# Shaping a minibinder against a head decoration protein

The target, a head decoration protein from Thermodesulfobacteriota: MEETTLNQKTLIASDTYDPVLKKQTIGTGIDLIAGTILGRVTASRKLLAYAAASNDGSQNPVGVLMEDASAAASDVDAVVGFPGAYVKGNMIGLDQAGEDALEARGIIFI

The starting binder, 76 residues long: SEEQIKQLKRFLKAIDYRIRQLTKILNGDDDDDDPDYAYYRYYYRNADEGSIEAEISKLERFKESYQARLAALEAA

This is the structural model for those sequences.
Amino acid sequence: MEETTLNQKTLIASDTYDPVLKKQTIGTGIDLIAGTILGRVTASRKLLAYAAASNDGSQNPVGVLMEDASAAASDVDAVVGFPGAYVKGNMIGLDQAGEDALEARGIIFI
Amino acid sequence: SEEQIKQLKRFLKAIDYRIRQLTKILNGDDDDDDPDYAYYRYYYRNADEGSIEAEISKLERFKESYQARLAALEAA
Repeated sequence: MEETTLNQKTLIASDTYDPVLKKQTIGTGIDLIAGTILGRVTASRKLLAYAAASNDGSQNPVGVLMEDASAAASDVDAVVGFPGAYVKGNMIGLDQAGEDALEARGIIFI
Repeated sequence: SEEQIKQLKRFLKAIDYRIRQLTKILNGDDDDDDPDYAYYRYYYRNADEGSIEAEISKLERFKESYQARLAALEAA
């Protein structure tokens, strides 16, 4: 039984486990769309798409991009989701290792 | 690099899927077997066609950018 309506995006999966949302800097690279799993670059503290094979810190996922980010030519600030429940099928770049790591941070995929 | 190529291909796949879902909504398609489409249909249930078309246009611009980067990386 569907418990509740999605609020503002197709990404939030629960009305009883409110996501923690915070504006963060998305580092220059490529344009990213909402639902992208993000990792933090250790040196700059900026977020890039989670890339399990990287070695700059972005191999460790930390959150979910909640809005599109036009970061191909410059850094942009965008809303990022942290602890909360998210729609698994709408995520981009989520693998089993990333899902396990994010669950330990209170970020759950349904 | 190979990692960047894999990442761009993943984004292209995801963006094509999202455009397909929004296009189904514009066309009034009924796809009861896809639970992810159920979220799209519900979320956009009150959206006007113009706003859905604008979202598709933005996604097509991002797709164009991904394709250009991918072509440049594969040529290098």

The site includes a nonpolar patch formed by target Ile30, Leu32, Ile33, Ala49 and Ile92, which binder helix 1 covers. Helix 2 lies against target Lys9, Thr10, Val87 and Gly89, while helix 3 meets the target's acidic Asp31 and Asp68.

All structures and binding changes here are computed predictions, not observations. Each step alters the best design so far, called the incumbent. Residues belong to the binder unless marked as the target's.

## Helices 1 and 3 around target Ile33

Step 1. Would discarding the variant with p.Glu3Lys, p.Ile15Gly, p.Arg18Lys and p.Phe62Tyr mean missing a better binder? Glu3 touches target Ala53, Ile15 target Ile33, and Phe62 target Asp31, Ile33 and Asp68. Arg18 hydrogen-bonds to the target's Ala34 backbone.

Prediction: No, modelled binding declines sharply. No reliable pose emerges. Glycine may cost both packing and helix stability, but its effect is not isolated.

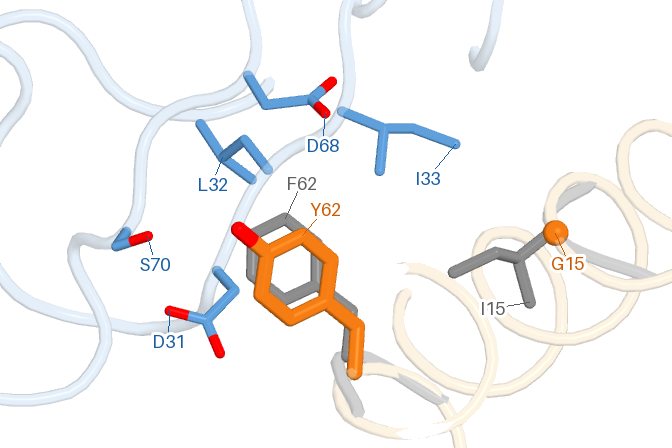
Changes p.Phe62Tyr and p.Ile15Gly overlaid on the incumbent's pose, with old side chains gray, new ones orange, and target residues including Asp31, Ile33 and Asp68 blue. Throughout, dashed lines are the polar contacts of just the one model drawn; some don't hold up in repeat predictions, and the text doesn't count them.

Step 2. How does p.Phe11Arg with p.Tyr66Phe compare with the incumbent? Phe11 rests against target Ile30, Leu32, Thr36, Ala49 and Ile92. Tyr66 lies on target Asp31 and hydrogen-bonds to its backbone.

Prediction: It falls far short in computed affinity and cannot be placed with confidence. A charge in the mostly nonpolar patch is a plausible cause.

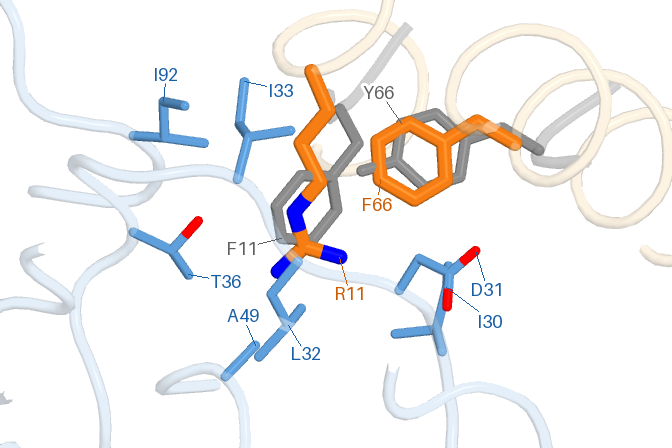
Changes p.Phe11Arg and p.Tyr66Phe beside target Ile30, Asp31, Leu32 and Ile92.

Step 3. Does p.Tyr42Trp with p.Tyr66Ala improve, impair or maintain binding? Tyr42, on helix 2, has no lasting target contact; Tyr66, on helix 3, holds target Asp31.

Prediction: It is expected to impair binding severely. The pose is uncertain, but losing the ring at position 66 may leave a gap.

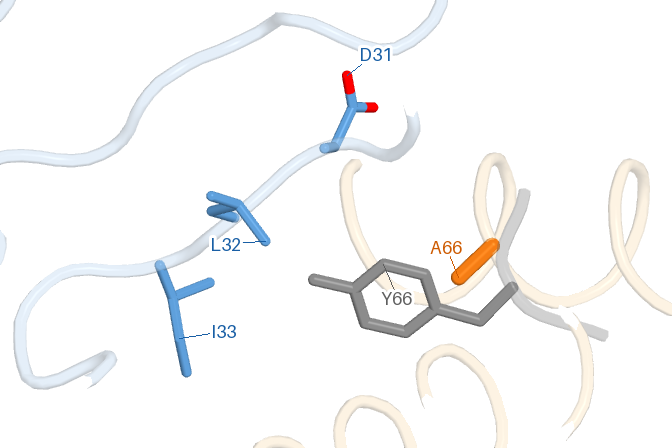
Change p.Tyr66Ala beside target Asp31, Leu32 and Ile33.

Step 4. Does p.Arg10Lys with p.Tyr42Phe help or harm? Arg10 only grazes target Ile92 and Gly93, and Tyr42 has no regular partner on the target.

Prediction: Neither, really; modelled binding is about the same, and the incumbent stays. Neither new residue keeps a target contact, suggesting that these peripheral positions tolerate conservative changes.

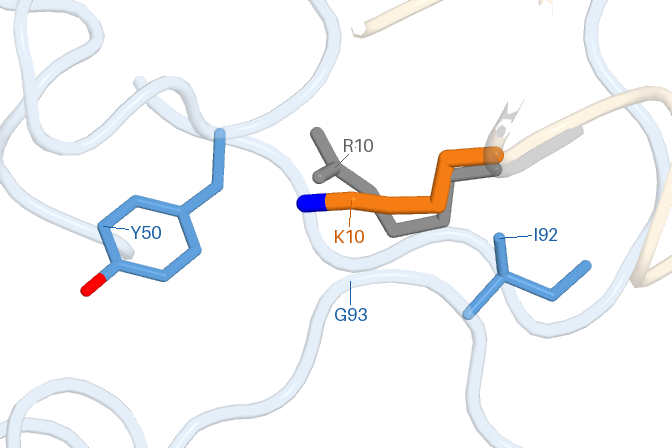
Change p.Arg10Lys near target Tyr50, Ile92 and Gly93.

Step 5. Is p.Arg18Tyr with p.Tyr42Arg harmful or helpful to the complex? Arg18 bonds to the target's Ala34 backbone, while Tyr42 makes no consistent contact.

Prediction: Very harmful to computed binding, with no dependable pose. Tyrosine probably cannot reproduce the hydrogen bond of the long, flexible arginine, though Arg42 may also matter.

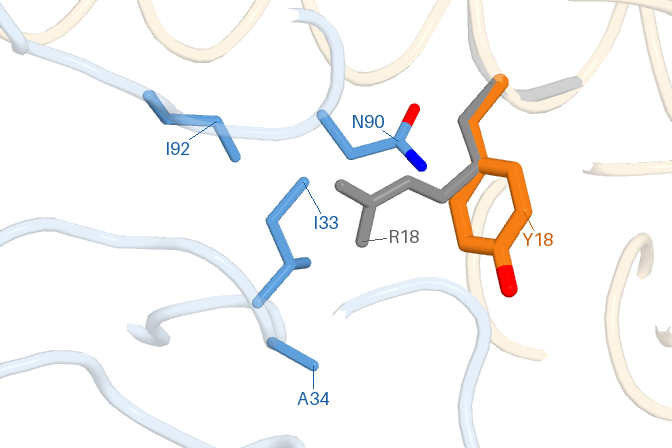
Change p.Arg18Tyr overlaid on the incumbent's pose, near target Ala34 and Asn90.

## The patch around target Leu32

Step 6. Would skipping the combination p.Phe11His, p.Tyr42His, p.Tyr43Leu and p.Arg69Phe forfeit a better binder? Phe11 covers the nonpolar patch, Tyr42 lacks a steady partner, and Tyr43 leans on target Lys9 and Thr10. Arg69 touches target Ile30 and bonds to the target's Gly29 backbone.

Prediction: No, expected binding drops steeply. Without a trustworthy pose the cause is unclear, although a phenylalanine side chain cannot donate Arg69's hydrogen bond.

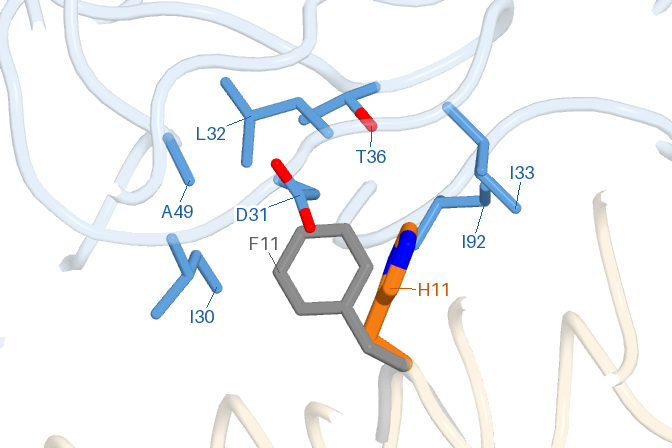
Change p.Phe11His overlaid on the incumbent's pose, among target Ile30, Leu32, Thr36 and Ile92.

Step 7. How does a variant with p.Leu8Phe, p.Phe11Ser, p.Ile15Trp and p.Tyr42Trp measure up? Leu8 brushes target Ile30, Phe11 sits over target Leu32 and its neighbours, Ile15 meets target Ile33, and Tyr42 holds no contact.

Prediction: Its modelled affinity is far below the incumbent's, and its placement is unresolved. Serine may be too short for the patch, while the larger rings may crowd the interface.

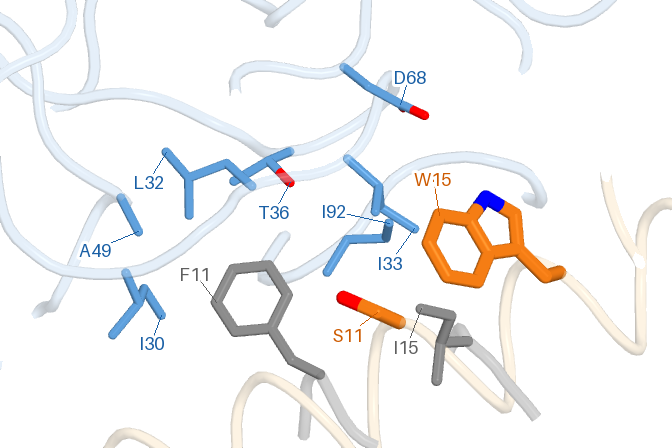
Changes p.Phe11Ser and p.Ile15Trp beside target Leu32, Ile33 and Thr36.

Step 8. Is p.Phe11Val with p.Arg69Phe likely to improve, impair or maintain binding? Phe11 spans the patch, and Arg69 engages target Gly29 and Ile30.

Prediction: Computed binding is greatly impaired, with no convincing pose. Shorter reach at position 11, a lost hydrogen bond at 69, or both could be responsible.

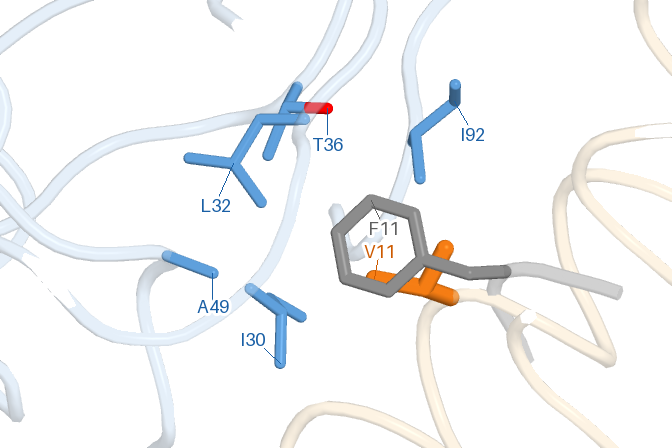
Change p.Phe11Val among target Ile30, Leu32, Thr36, Ala49 and Ile92.

Step 9. Put plainly, does p.Gln7Ile with p.Phe11Gln help or harm? Gln7 skims target Ile30, Ala49 and Tyr50, one helical turn from Phe11 on the patch.

Prediction: It helps modelled binding, and this variant becomes the incumbent. Ile7 packs against target Ile30 and Ala49. Gln11 keeps contact with target Leu32 and hydrogen-bonds to target Thr36, while Arg10 gains a bond to the target's Tyr50 backbone. The pair seems to divide the work: isoleucine takes over some of the ring's packing, and glutamine reaches a polar group within the patch.

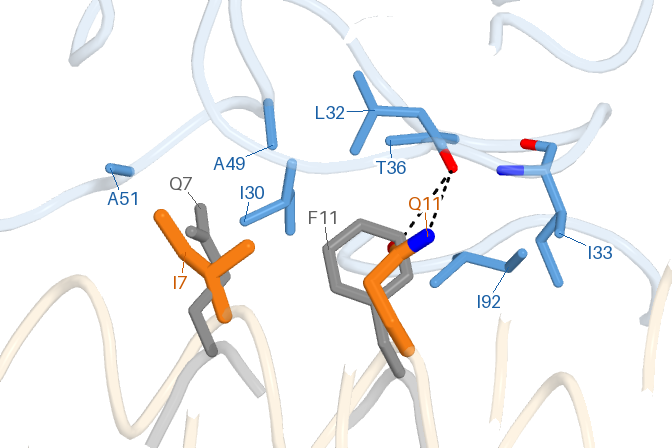
Changes p.Phe11Gln and p.Gln7Ile beside target Ile30, Leu32, Thr36 and Ala49.

## Helix 3 and the target's acidic residues

Step 10. Is p.Leu8Ala with p.Leu59Glu harmful or helpful? Leu8 now rests on target Ile30, and Leu59 lightly touches target Ile33 and Asp68.

Prediction: Strongly harmful to expected binding, leaving no clear pose. Glutamate may repel target Asp68, and removing two leucines may loosen the binder's fold.

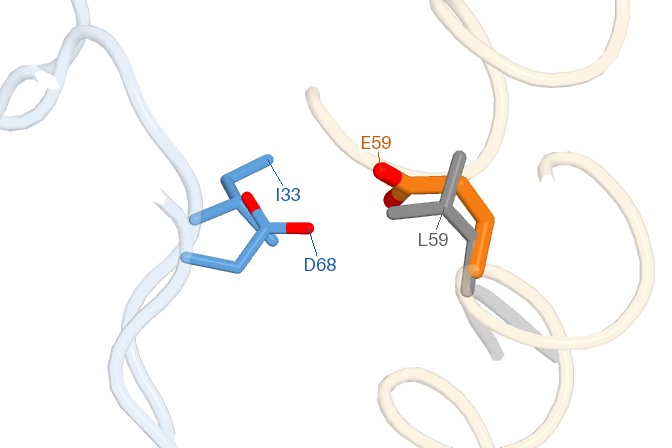
Change p.Leu59Glu overlaid on the incumbent's pose, near target Ile33 and Asp68.

Step 11. Would leaving out the set p.Arg18Ile, p.Tyr39Phe, p.Phe62Gln and p.Ser65Asp mean missing a better binder? Arg18 bonds to target Ala34, and Tyr39 lies on target Val87. Phe62 covers target Asp31, Ile33, Asp68 and Ser70, while Ser65 grazes target Asp31.

Prediction: No, computed binding declines heavily, and no pose is credible. A lost hydrogen bond, a lost ring and an acid near target Asp31 could each contribute.

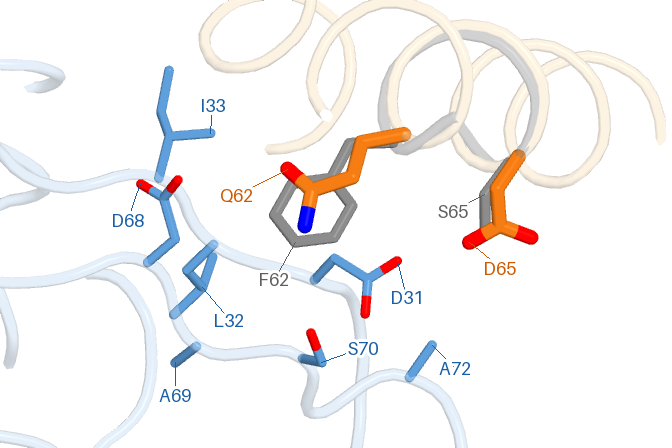
Changes p.Phe62Gln and p.Ser65Asp overlaid on the incumbent's pose, near target Asp31, Ile33 and Asp68.

Step 12. How does the variant with p.Ala14Leu, p.Ala47Met, p.Lys58Tyr and p.Arg69Tyr compare with the incumbent? Ala14 sits against target Ile92, and the loop residue Ala47 brushes target Leu6. Lys58 forms a salt bridge with target Asp68, and Arg69 bonds to target Gly29.

Prediction: It falls far short in modelled affinity, with an uncertain pose. The tyrosines probably sacrifice two polar links, and leucine may not fit at position 14.

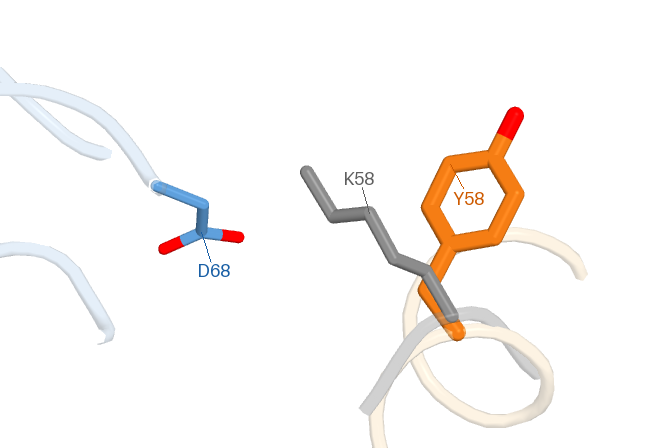
Change p.Lys58Tyr overlaid on the incumbent's pose, beside target Asp68.

## The face along target Ile30 to Ala34

Step 13. Does p.Glu3Trp with p.Gln11Met improve, impair or maintain binding? Glu3 touches target Ala51 and Ala53. Gln11 meets target Leu32 and bonds to target Thr36.

Prediction: It is expected to impair binding greatly. Trp3 lies on target Ala53 and Ser54. Met11 packs against target Leu32, Ile33 and Ile92, but the hydrogen bond is gone. Nonpolar contact may not compensate for that bond, though tryptophan could share the blame.

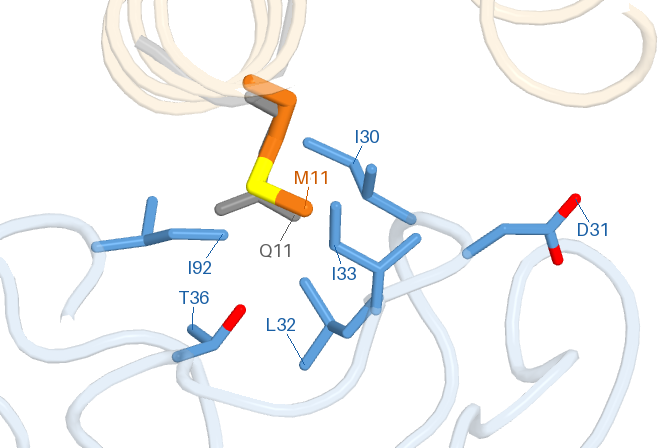
Change p.Gln11Met among target Leu32, Ile33, Thr36 and Ile92.

Step 14. Does p.Arg18Val with p.Tyr66Val help or harm? Arg18 bonds to the target backbone at Ala34, and Tyr66 both covers and bonds to target Asp31.

Prediction: It harms computed binding badly, and no reliable arrangement appears. Valine is probably too short for either role, and it suits helices poorly.

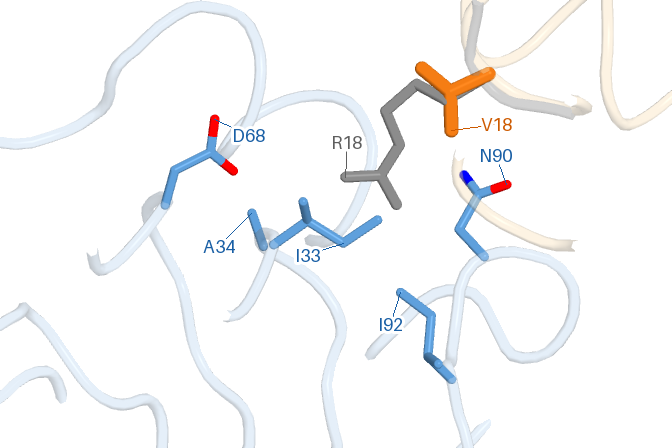
Change p.Arg18Val overlaid on the incumbent's pose, near target Ala34, Asp68 and Asn90.

Step 15. Is p.Ile7Val with p.Arg10Asp harmful or helpful to the complex? Ile7 presses on target Ile30 and Ala49. Arg10 touches target Gly93 and bonds to the target's Tyr50 backbone.

Prediction: Helpful to modelled binding, so both changes enter the incumbent. Val7 only skims target Ile30, Ala49, Tyr50 and Ala51, and Asp10 grazes target Ile92 and Gly93. Elsewhere, Gln11 gains a hydrogen bond to the target's Ile33 backbone, and Asp36 one to target Asn90. Arg18 trades its backbone bond for a salt bridge with target Asp68. Tyr43 stops packing against target Thr10, as does Lys58 against target Asp68. The new residues' own contacts do not explain the gain, which may come from these rearrangements.

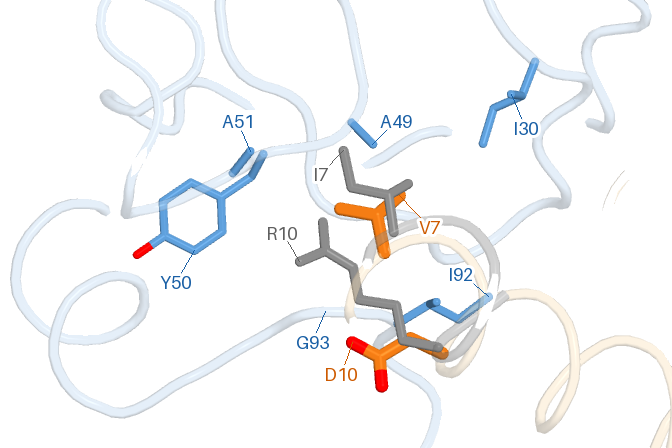
Changes p.Ile7Val and p.Arg10Asp near target Ile30, Ala49, Tyr50 and Gly93.

Step 16. Would dropping p.Asp10Glu with p.Phe62Thr mean missing a better binder? Asp10 just reaches target Ile92 and Gly93, while Phe62 covers target Asp31, Ile33 and Ser70.

Prediction: No, expected binding declines. Glu10 remains marginal, and Thr62 merely brushes target Ile33. The pose shifts, bringing Gln4 and Val7 onto target Ile30. Arg18 returns from target Asp68 to target Ala34, and Glu3 loses target Ala52 and Ala53. Lost aromatic packing seems the likeliest cost.

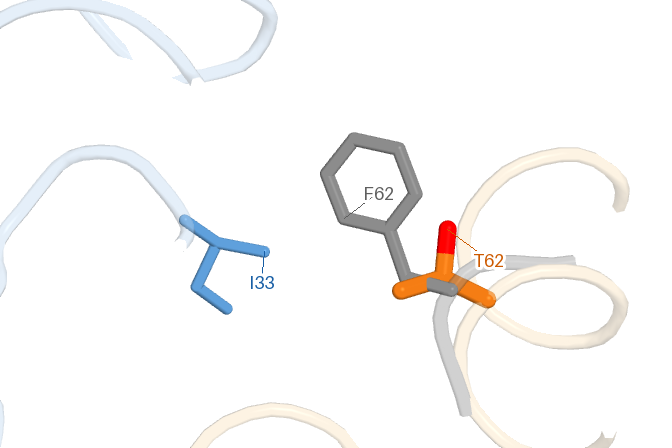
Change p.Phe62Thr beside target Ile33, with the earlier binder overlaid on the variant's pose.

Step 17. How does the variant with p.Glu3Ala, p.Leu8Val, p.Tyr43Glu and p.Tyr66Phe compare with the incumbent? Glu3 touches target Ala51 and Ala53 and bonds to the target's Ala52 backbone. Leu8 meets target Ile30, and Tyr43 target Leu6. Tyr66 covers target Ile30 and Asp31, bonding to the latter's backbone.

Prediction: It outperforms the incumbent in computed affinity and replaces it. Ala3 grazes target Ala51 and Ser54, Val8 retains target Ile30, and Phe66 lies on target Asp31 and Ile33. Glu43 meets target Lys9 and Thr10, where its charge may complement the lysine.

The pose shifts, placing Gln4 and Val7 on target Ile30 and returning Arg18 from target Asp68 to target Ala34. Asp36 loses its bond to target Asn90, and Tyr39 its contact with target Lys9. No single change can take the credit, but tolerance of Phe66 here points to Arg11 as the likelier problem in step 2.

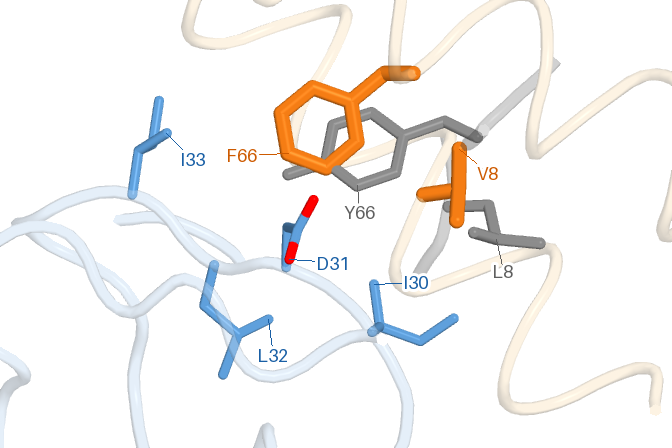
Changes p.Tyr66Phe and p.Leu8Val beside target Ile30, Asp31, Leu32 and Ile33.

## The whole interface

The best design comes from step 17 and is predicted to bind far better than the start. Its net changes are p.Glu3Ala, p.Gln7Val, p.Leu8Val, p.Arg10Asp, p.Phe11Gln, p.Tyr43Glu and p.Tyr66Phe.

Its sequence: SEAQIKVVKDQLKAIDYRIRQLTKILNGDDDDDDPDYAYYRYEYRNADEGSIEAEISKLERFKESFQARLAALEAA

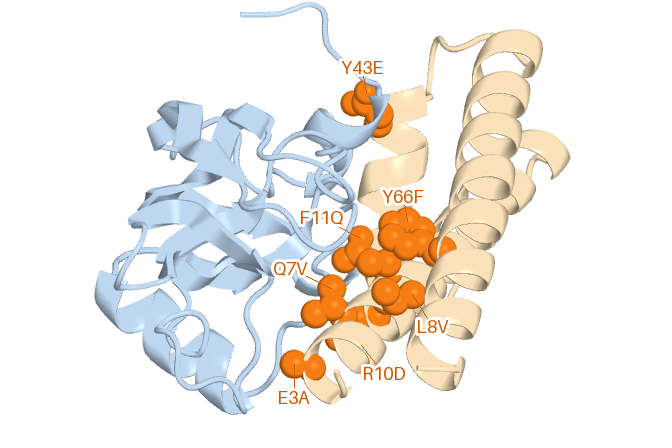
The final complex, with the target pale blue, the binder pale orange, and side chains that differ from the start as orange spheres.

Because changes always come in groups, preferences at single positions are inferences. On helix 1, the predictions favor compact nonpolar side chains: Val7 and Val8 on target Ile30, Ala14 on target Ile92, and Ile15 on target Ile33. In their midst, Gln11 supplies an amide that bonds to target Thr36 and the target's Ile33 backbone.

On helix 3, they favor aromatic rings at 62 and 66 over target Ile33. Long, positively charged side chains secure the edges, with Arg18 bonding to the target backbone at Ala34 and Asn90, Arg69 to that at Gly29, and Lys58 pairing with target Asp68. Helix 2 adds Asp36 and Tyr39 on target Val87, Tyr40 on target Asn90, and Glu43 beside target Lys9.

The predictions disfavor variants that put a charged or very short side chain at 11, glycine or tryptophan at 15, or acids at 59 or 65 near the target's aspartates. They also disfavor those that remove the rings at 62 and 66 or the arginines at 18 and 69.